# Exploring a nanobody's interface with a beta-ketoacyl synthase-like protein

The target is a beta-ketoacyl synthase-like protein from Bacteroidota, possibly a single domain of it: MAAERYITRSCGINSGEVCVNLEVLFSNRGHLLPDFLLSVYQHFALSYPKFYKMDNLSKLGWLASELLLKNAGMNEKYDPARIAVVLANANSSLDNDLKYVKTISEGASPSVFVYTLPNIVIGELCIRNNFKGEHAFFIQDEFDADFIFKQVNYLLDQQLASACICGWVDVLGDNYKAALFLVEDKQADNMVTFSPNNMTKIFNLVK

The starting nanobody is: DVQLQASGGGSVQAGGSLRLSCVASQNISRFKLLGWYRQVPGSQRERVALIMDGEILYAGSVEGRFTISRDNAKNSIYLQMNNLKPEDSAVYYCRAKGTNDYWGQGTQVTVSS

The two are predicted to dock like this:
């Protein structure tokens, strides 16, 4: 008998808007991605010096996860080894790979090279939050809610995780989108039932 | 400058039905978010149902029992509530949000066992 699960939190960042739990909390249009990401960081009064050294994909994922998990008390509620992270995108680390290629003519930069792996965004999230559970980063042509749903339910059904952060984080140039979900099996102040249909609906609201 | 008038609340036995209405003073097609929320005294206002950019979302506790709808010609938002339970008792508020955020005055729903 499969346990009913819930999307208890969501965060979307796209087109100059930040949407947390289906509420637009910040809008700052008309900026290139680096300036927009910095404006989000400053607006929410975040304080994490390593943020400034991240590539844009990691900055986007980190911001979305920070806002998703604000006041969630995850490490008080769950064993850190049982908090999983499952992310996907279409462009992998290509945005940073193109930046790295440009630095080759001027001498390759070790700091840019570190971010030529898309799973580094998961690493930044896990370091920040002390998450030590299962994690994976998938490359897909587009957001596939059925696929993510199956991955997350596998981890929860097998008791490899007690909670999961999942979703989409993608950057290429000034095209970007993050849509993150927190999935839990406890019904409290939940947002919606965890399903491919509800995940797709929320994903589409992050335009 | 936008007024939302909620109505249709009342008392009903468990298993019964009610239909809530919310009439807006302006064209509701301009709002990205239309919704119904509810609040029990001493608790936070909780989301019940939304229409947001063409998507419809329901709280898990009401999914399959409640239906949100709109009538742009009447500038109205509706919540059809079927198979009501005592835990559905609350003040229900409609909401319309675009650039600005507007709320109705609320309508009481009381479900007795």
């Amino acid at each position: 008998m499969a346990a009913e699960r819930y999307i208890t939190r969501s965060c979307g960042i796209n087109s100059g808007e930040v949407c947390v739990n289906l509420e637009v909390l910040f809008s700052n249009r008309g900026h290139l991605l680096p300036d927009f990401l910095l404006s989000v960081y400053q607006h929410f009064a975040l304080s994490y010096p390593k943020f400034y050294k991240m590539d844009n994909l990691s900055k986007l994922g980190w911001l979305a996860s920070e806002l998703l998990l604000k006041n969630a008390g995850m490490n008080e509620k769950y064993d850190p080894a049982r908090i999983a992270v499952v992310l996907a995108n279409a462009n992998s680390s290509l945005d940073n790979d193109l930046k790295y290629v440009k630095t080759i003519s001027e001498g390759a930069s070790p700091s840019v090279f570190v971010y030529t792996l898309p799973n580094i965004v998961i690493g930044e999230l896990c370091i920040r939050n002390n998450f030590k559970g299962e994690h994976a980063f998938f490359i897909q042509d587009e957001f596939d809610a059925d696929f993510i749903f199956k991955q997350v339910n596998y981890l929860l059904d097998q008791q490899l995780a007690s909670a999961c952060i999942c979703g989409w984080v993608d950057v290429l140039g000034d095209n970007y989108k993050a849509a993150l979900f927190l999935v839990e099996d406890k019904q409290a102040d939940n947002m919606v039932t965890f399903s491919p249909n509800n995940m797709t609906k929320i994903f589409n609201l992050v335009k | 400058d936008v007024q939302l008038q909620a109505s249709g609340g009342g008392s009903v036995q468990a298993g019964g039905s009610l239909r809530l209405s919310c009439v807006a003073s302006q064209n509701i097609s301009r709002f990205k978010l239309l919704g119904w929320y509810r609040q029990v005294p001493g608790s936070q206002r909780e989301r019940v149902a939304l229409i947001m950019d063409g998507e419809i979302l329901y709280a898990g506790s009401v999914e399959g029992r409640f239906t949100i709808s709109r009538d742009n010609a009447k500038n109205s938002i509706y919540l059809q509530m079927n198979n009501l339970k005592p835990e559905d008792s609350a003040v229900y508020y409609c909401r319309a949000k675009g650039t600005n955020d507007y709320w109705g005055q609320g309508t009481q729903v009381t479900v007795s066992s």

The site combines a target helix bearing K201, I202 and L205 with the loop residue L22 and the strand residue E23. The binder's CDR2 lies against the helix and L22, while its R47 and R95 form salt bridges with E23. Numbering runs sequentially along each chain, without an antibody scheme.

All structures and binding outcomes here are a model's predictions, not experimental measurements. Each variant makes script-chosen replacements in the incumbent, the best binder so far, and is compared with it.

## 1. What do E55V and L57F do in CDR2?

Result: The calculation disfavors the pair, and the starting design remains the incumbent.

Binder E55 rests against target K201 and L205, but the shorter valine reaches only K201. F57 keeps leucine's contacts with target L22, K201 and I202 and adds V192 and L205, so broader contact at one position does not guarantee a better design.

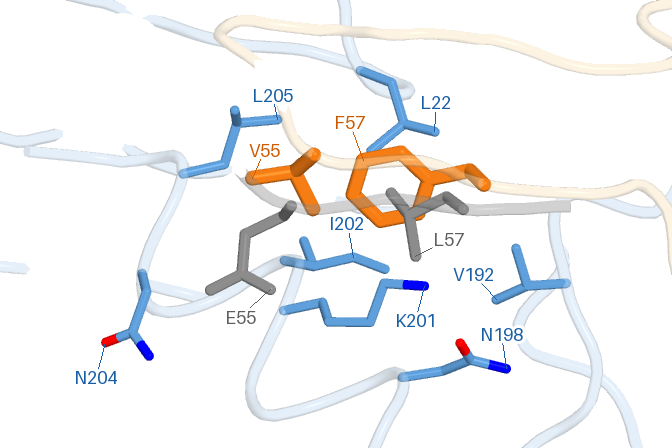
L57F and E55V beside target L22, K201 and L205, with old side chains gray, new ones orange and target residues blue. Throughout, dashed lines are the polar contacts of just the one model drawn; a bond that most other predictions lack is treated as absent in the text.

## 2. How do E55I and Y58F fare?

Result: The variant is about level with the incumbent, which stays.

Isoleucine preserves position 55's contacts with target K201 and L205 and adds N204, suggesting that a negative charge is dispensable here. Binder residue 58, also in CDR2, only grazes target M191 and V192, with or without its hydroxyl.

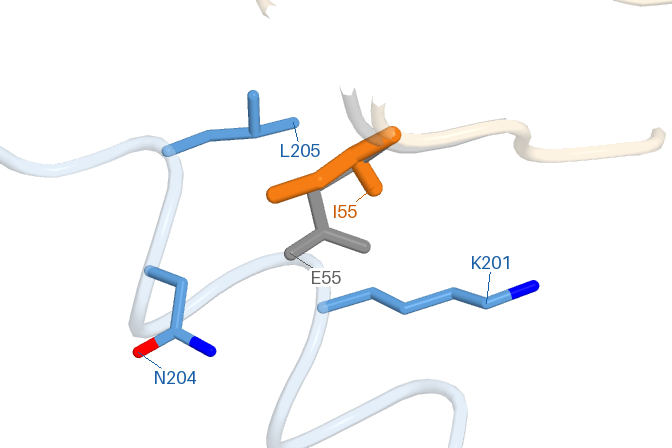
E55I beside target K201, N204 and L205.

## 3. What about E55D with L57I?

Result: This pair is strongly disfavored and is dropped.

Aspartate shortens binder residue 55 by one carbon, and isoleucine moves residue 57's branch toward the backbone. Both original residues lean on the target helix, so that packing may suffer, but the model cannot place the variant reliably enough to tell.

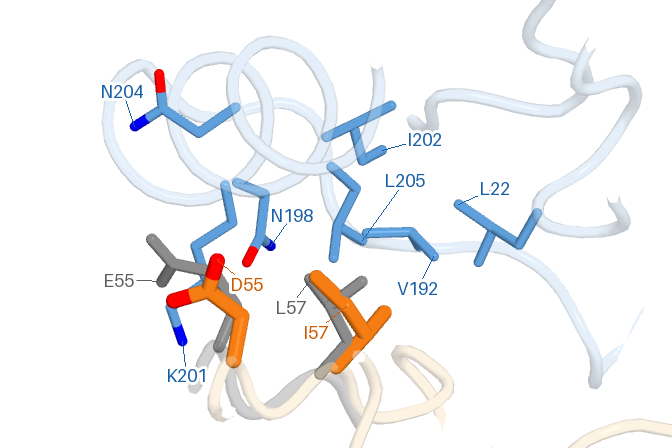
L57I and E55D with target L22, K201, I202 and L205.

## 4. What follows from E55S and L57W?

Result: The calculation strongly disfavors them, leaving the incumbent in place.

No dependable binding arrangement emerges. Serine may be too short to reach target K201 and L205, or tryptophan too bulky for leucine's place beside L22 and I202.

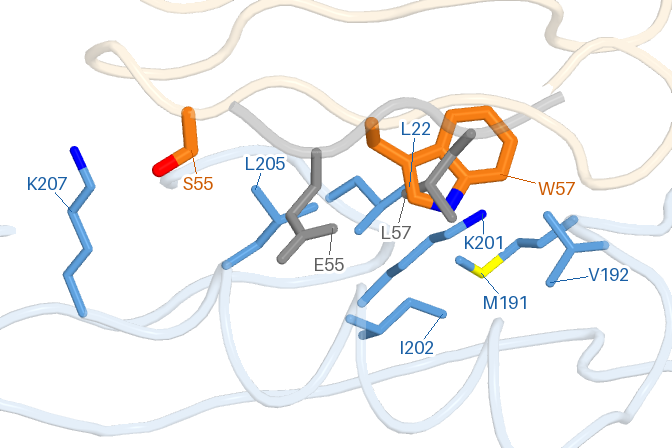
L57W and E55S near target L22, K201, I202 and L205.

## 5. How does CDR2 respond to I56L and Y58R?

Result: The variant is heavily disfavored and set aside.

Binder I56 hydrogen-bonds to target K201 through its backbone, which leucine could also do in principle. Arginine introduces a charge where Y58 skims the nonpolar target residues M191 and V192. With the variant's position uncertain, neither replacement can be singled out.

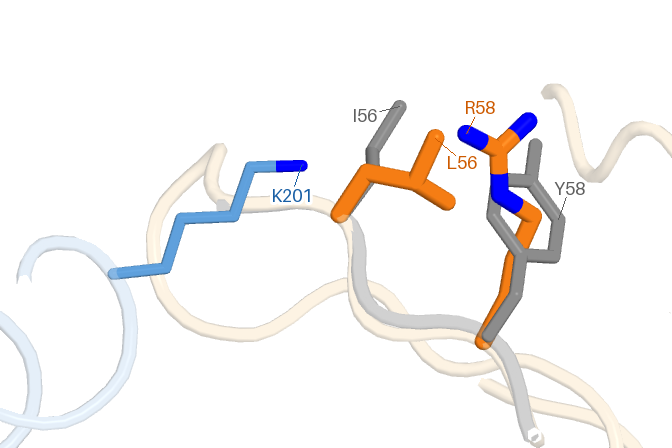
Y58R and I56L near target K201, with the variant laid onto the incumbent's pose.

## 6. What happens with L50I and Y58D?

Result: These replacements are strongly disfavored, and neither is kept.

In the incumbent's CDR2, L50 brushes target L22, and Y58 is similarly peripheral. Such light contacts do not explain why the model loses confidence in the complex. One possibility is that these residues help shape CDR2 itself.

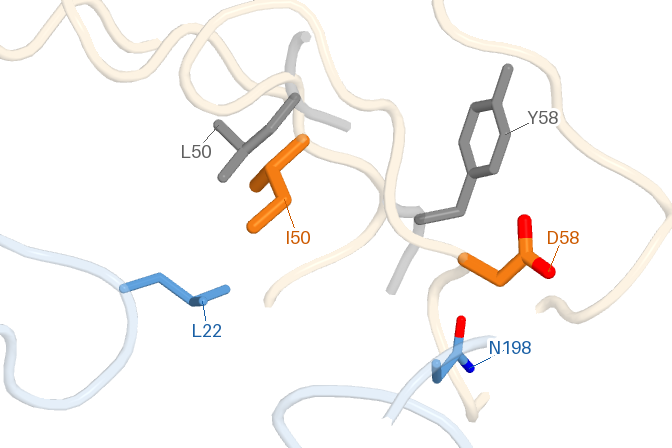
Y58D and L50I with target L22 and N198.

## 7. Where do L33M and R95L lead?

Result: The calculation disfavors the variant, so the starting design stands.

Leucine in CDR3 cannot reproduce R95's salt bridge with target E23. In CDR1, methionine loses L33's faint contact with target L22. The missing charge pair seems the likelier cause, although the two are not tested separately.

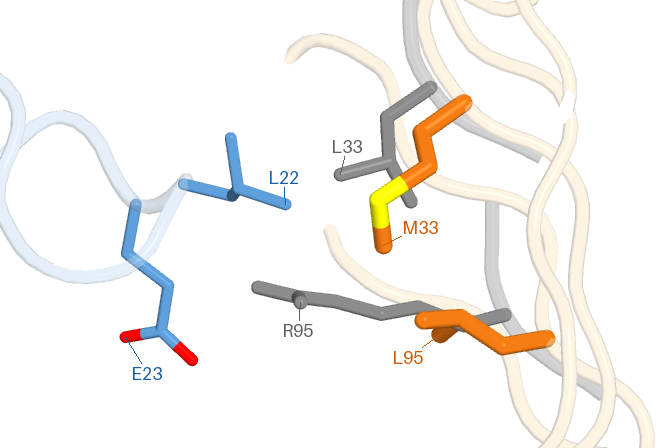
R95L and L33M beside target L22 and E23.

## 8. What is the effect of L33Y and D101E?

Result: The pair is favored by the calculation, and this variant becomes the incumbent.

Where leucine only brushes target L22, tyrosine hydrogen-bonds to the backbone of target V24, on a strand. Its longer reach and hydroxyl plausibly explain the gain. CDR3 residue 101 has no consistent target contact before or after, though it could help indirectly.

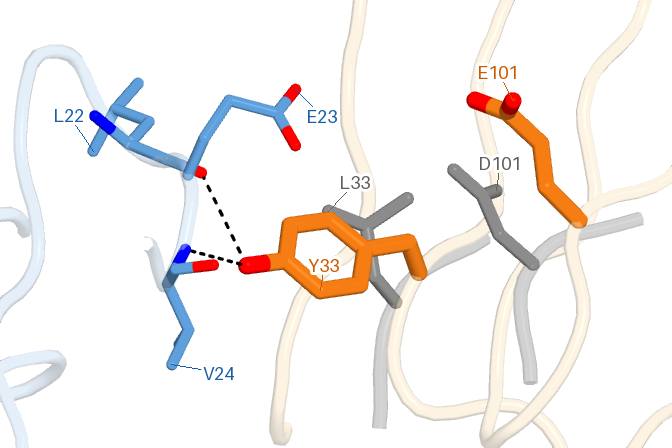
L33Y and D101E with target L22, E23 and V24.

## 9. How do Y33L and M52F compare?

Result: They are strongly disfavored, so Y33 and M52 stay.

The model finds no trustworthy placement. Restoring leucine removes the side chain that bonds to target V24, while phenylalanine puts a rigid ring where CDR2's flexible M52 meets target L205. The starting design docks with L33, which casts some suspicion on the ring.

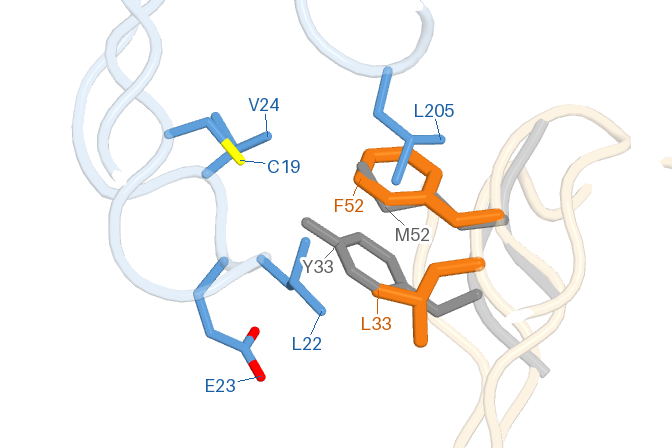
M52F and Y33L among target L22, V24 and L205.

## 10. What comes of A59G and R95P?

Result: The calculation heavily disfavors this combination, and it is discarded.

Proline removes the charge that pairs with target E23 and constrains the CDR3 backbone. Glycine adds flexibility in CDR2, where A59 lightly touches target M191. Either could unsettle the binder, but the predicted complex is too uncertain to say.

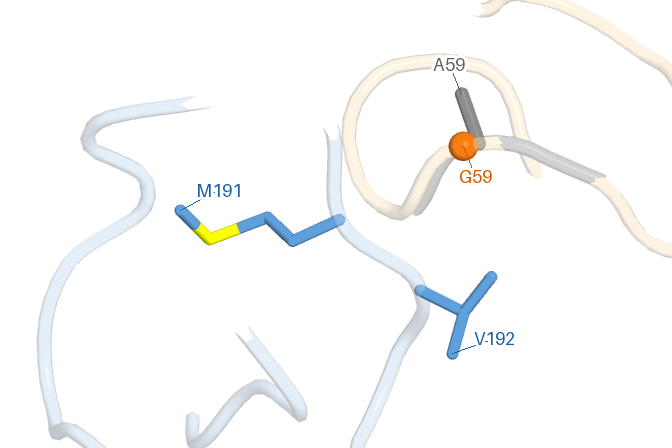
A59G beside target M191 and V192.

## 11. What if E55D accompanies Y58K?

Result: The variant is strongly disfavored, and the incumbent holds.

Again there is no reliable pose. Both variants with D55 fare badly, perhaps because aspartate covers target K201 and L205 poorly. So do all three that put a charge at binder position 58, hinting that its ring matters, though each carries a second replacement.

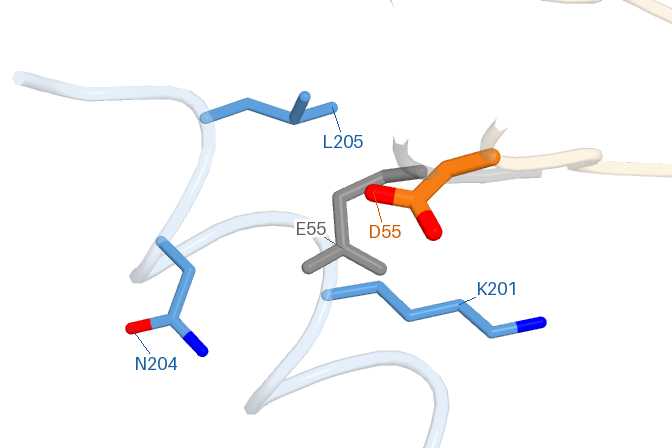
E55D beside target K201, N204 and L205.

## 12. How does L57I fare alongside K97N?

Result: The calculation is roughly indifferent, and the incumbent is retained.

Binder I57 keeps target L22 and K201 while trading I202 for V192. In CDR3, K97's salt bridge with target E23 dwindles to a glancing contact from asparagine. That bridge appears expendable in this pairing, and the tolerance of I57 points toward E55D as the trouble in variant 3, albeit on a different background.

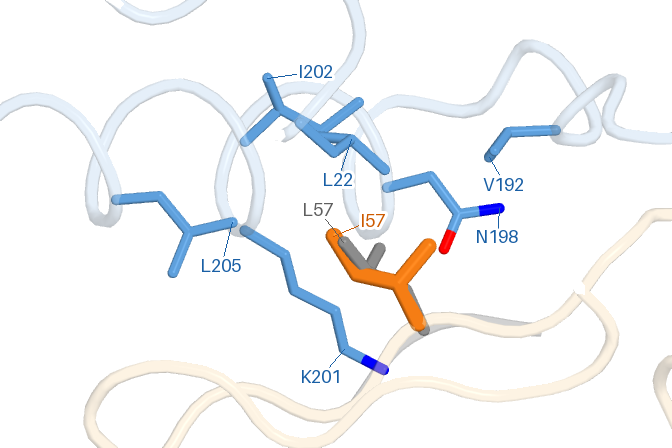
L57I among target L22, V192, K201 and I202.

## 13. What do I56V and L57A change?

Result: Strongly disfavored by the calculation, this variant goes no further.

Both CDR2 side chains shrink, and the model cannot settle on a docking. Alanine probably leaves a gap against target L22, K201 and I202, while valine might shift the backbone that bonds to K201.

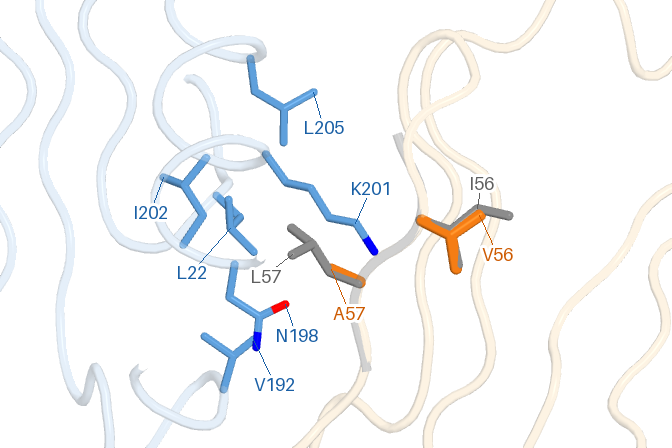
L57A and I56V near target L22, K201 and I202, with the variant laid onto the incumbent's pose.

## 14. What do M52L and G98S bring?

Result: The calculation favors them, and both enter the incumbent.

Binder residue 52 sits against target L205 before and after, and CDR3 residue 98 makes no lasting target contact either way. The contacts therefore leave the gain unexplained. Leucine may fit more snugly, or serine may restrain the loop.

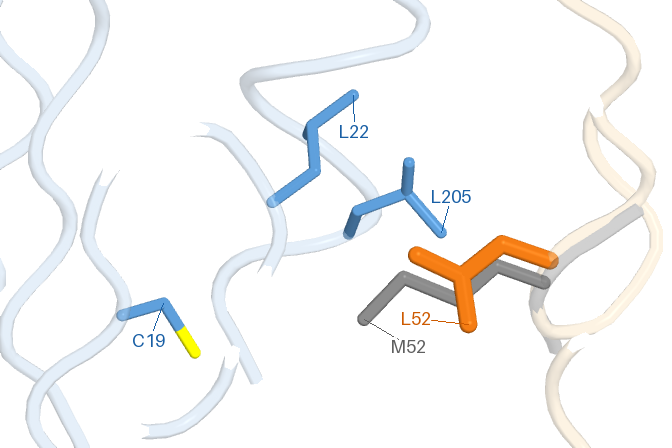
M52L beside target C19, L22 and L205.

## 15. How do K32R and D53N play out?

Result: This variant is favored, and both replacements are carried forward.

In CDR1, K32 sits near the target's similarly positive K207, whereas R32 forms a salt bridge with target E17. In CDR2, D53's salt bridge with K207 gives way to hydrogen bonds from N53 to the backbone of target L205, and between N53's backbone and K207.

Elsewhere, binder R47 gains a hydrogen bond to the backbone of target N190, binder E63 bonds to target N198, and binder E55 meets target N204. Better charge pairing and a subtle reseating may both contribute.

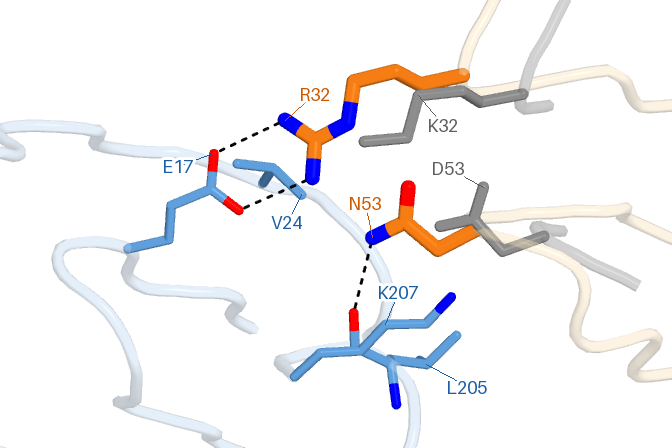
D53N and K32R with target E17, L205 and K207.

## What does this target want from a binder?

The best design is variant 15, which carries K32R, L33Y, M52L, D53N, G98S and D101E: DVQLQASGGGSVQAGGSLRLSCVASQNISRFRYLGWYRQVPGSQRERVALILNGEILYAGSVEGRFTISRDNAKNSIYLQMNNLKPEDSAVYYCRAKSTNEYWGQGTQVTVSS

The calculation strongly favors it over the start and predicts its interface with confidence. Binder Y33's hydrogen bond to target V24 is not among the final contacts, so its lasting role is uncertain.

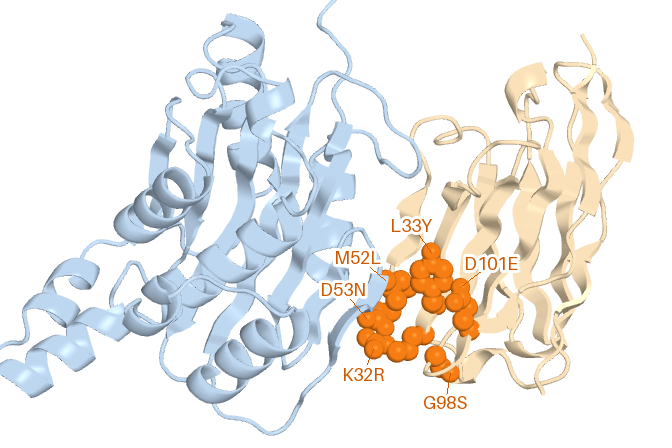
The final complex, with the target pale blue, the binder pale orange and side chains that differ from the start as orange spheres.

The predictions favor medium-sized nonpolar side chains at the center: binder L50 against target L22, L52 against L205, and L57 between L22 and the helix. Binder position 55 appears to need enough carbon to cover target K201 and L205, as glutamate or isoleucine provides, while position 56 contributes a backbone hydrogen bond.

Around that center, they favor polar partners: binder R32 for target E17, N53 for the backbone of L205, and E63 for T193 and N198. Binder Y37, R95 and K97 all engage target E23, with R95 seemingly harder to spare than K97.

Because replacements come in pairs, the cautions are inferences. The predictions favor keeping R95 and an aromatic residue at 58, and avoiding rings at 52 and 57, alanine at 57, and short side chains at 55.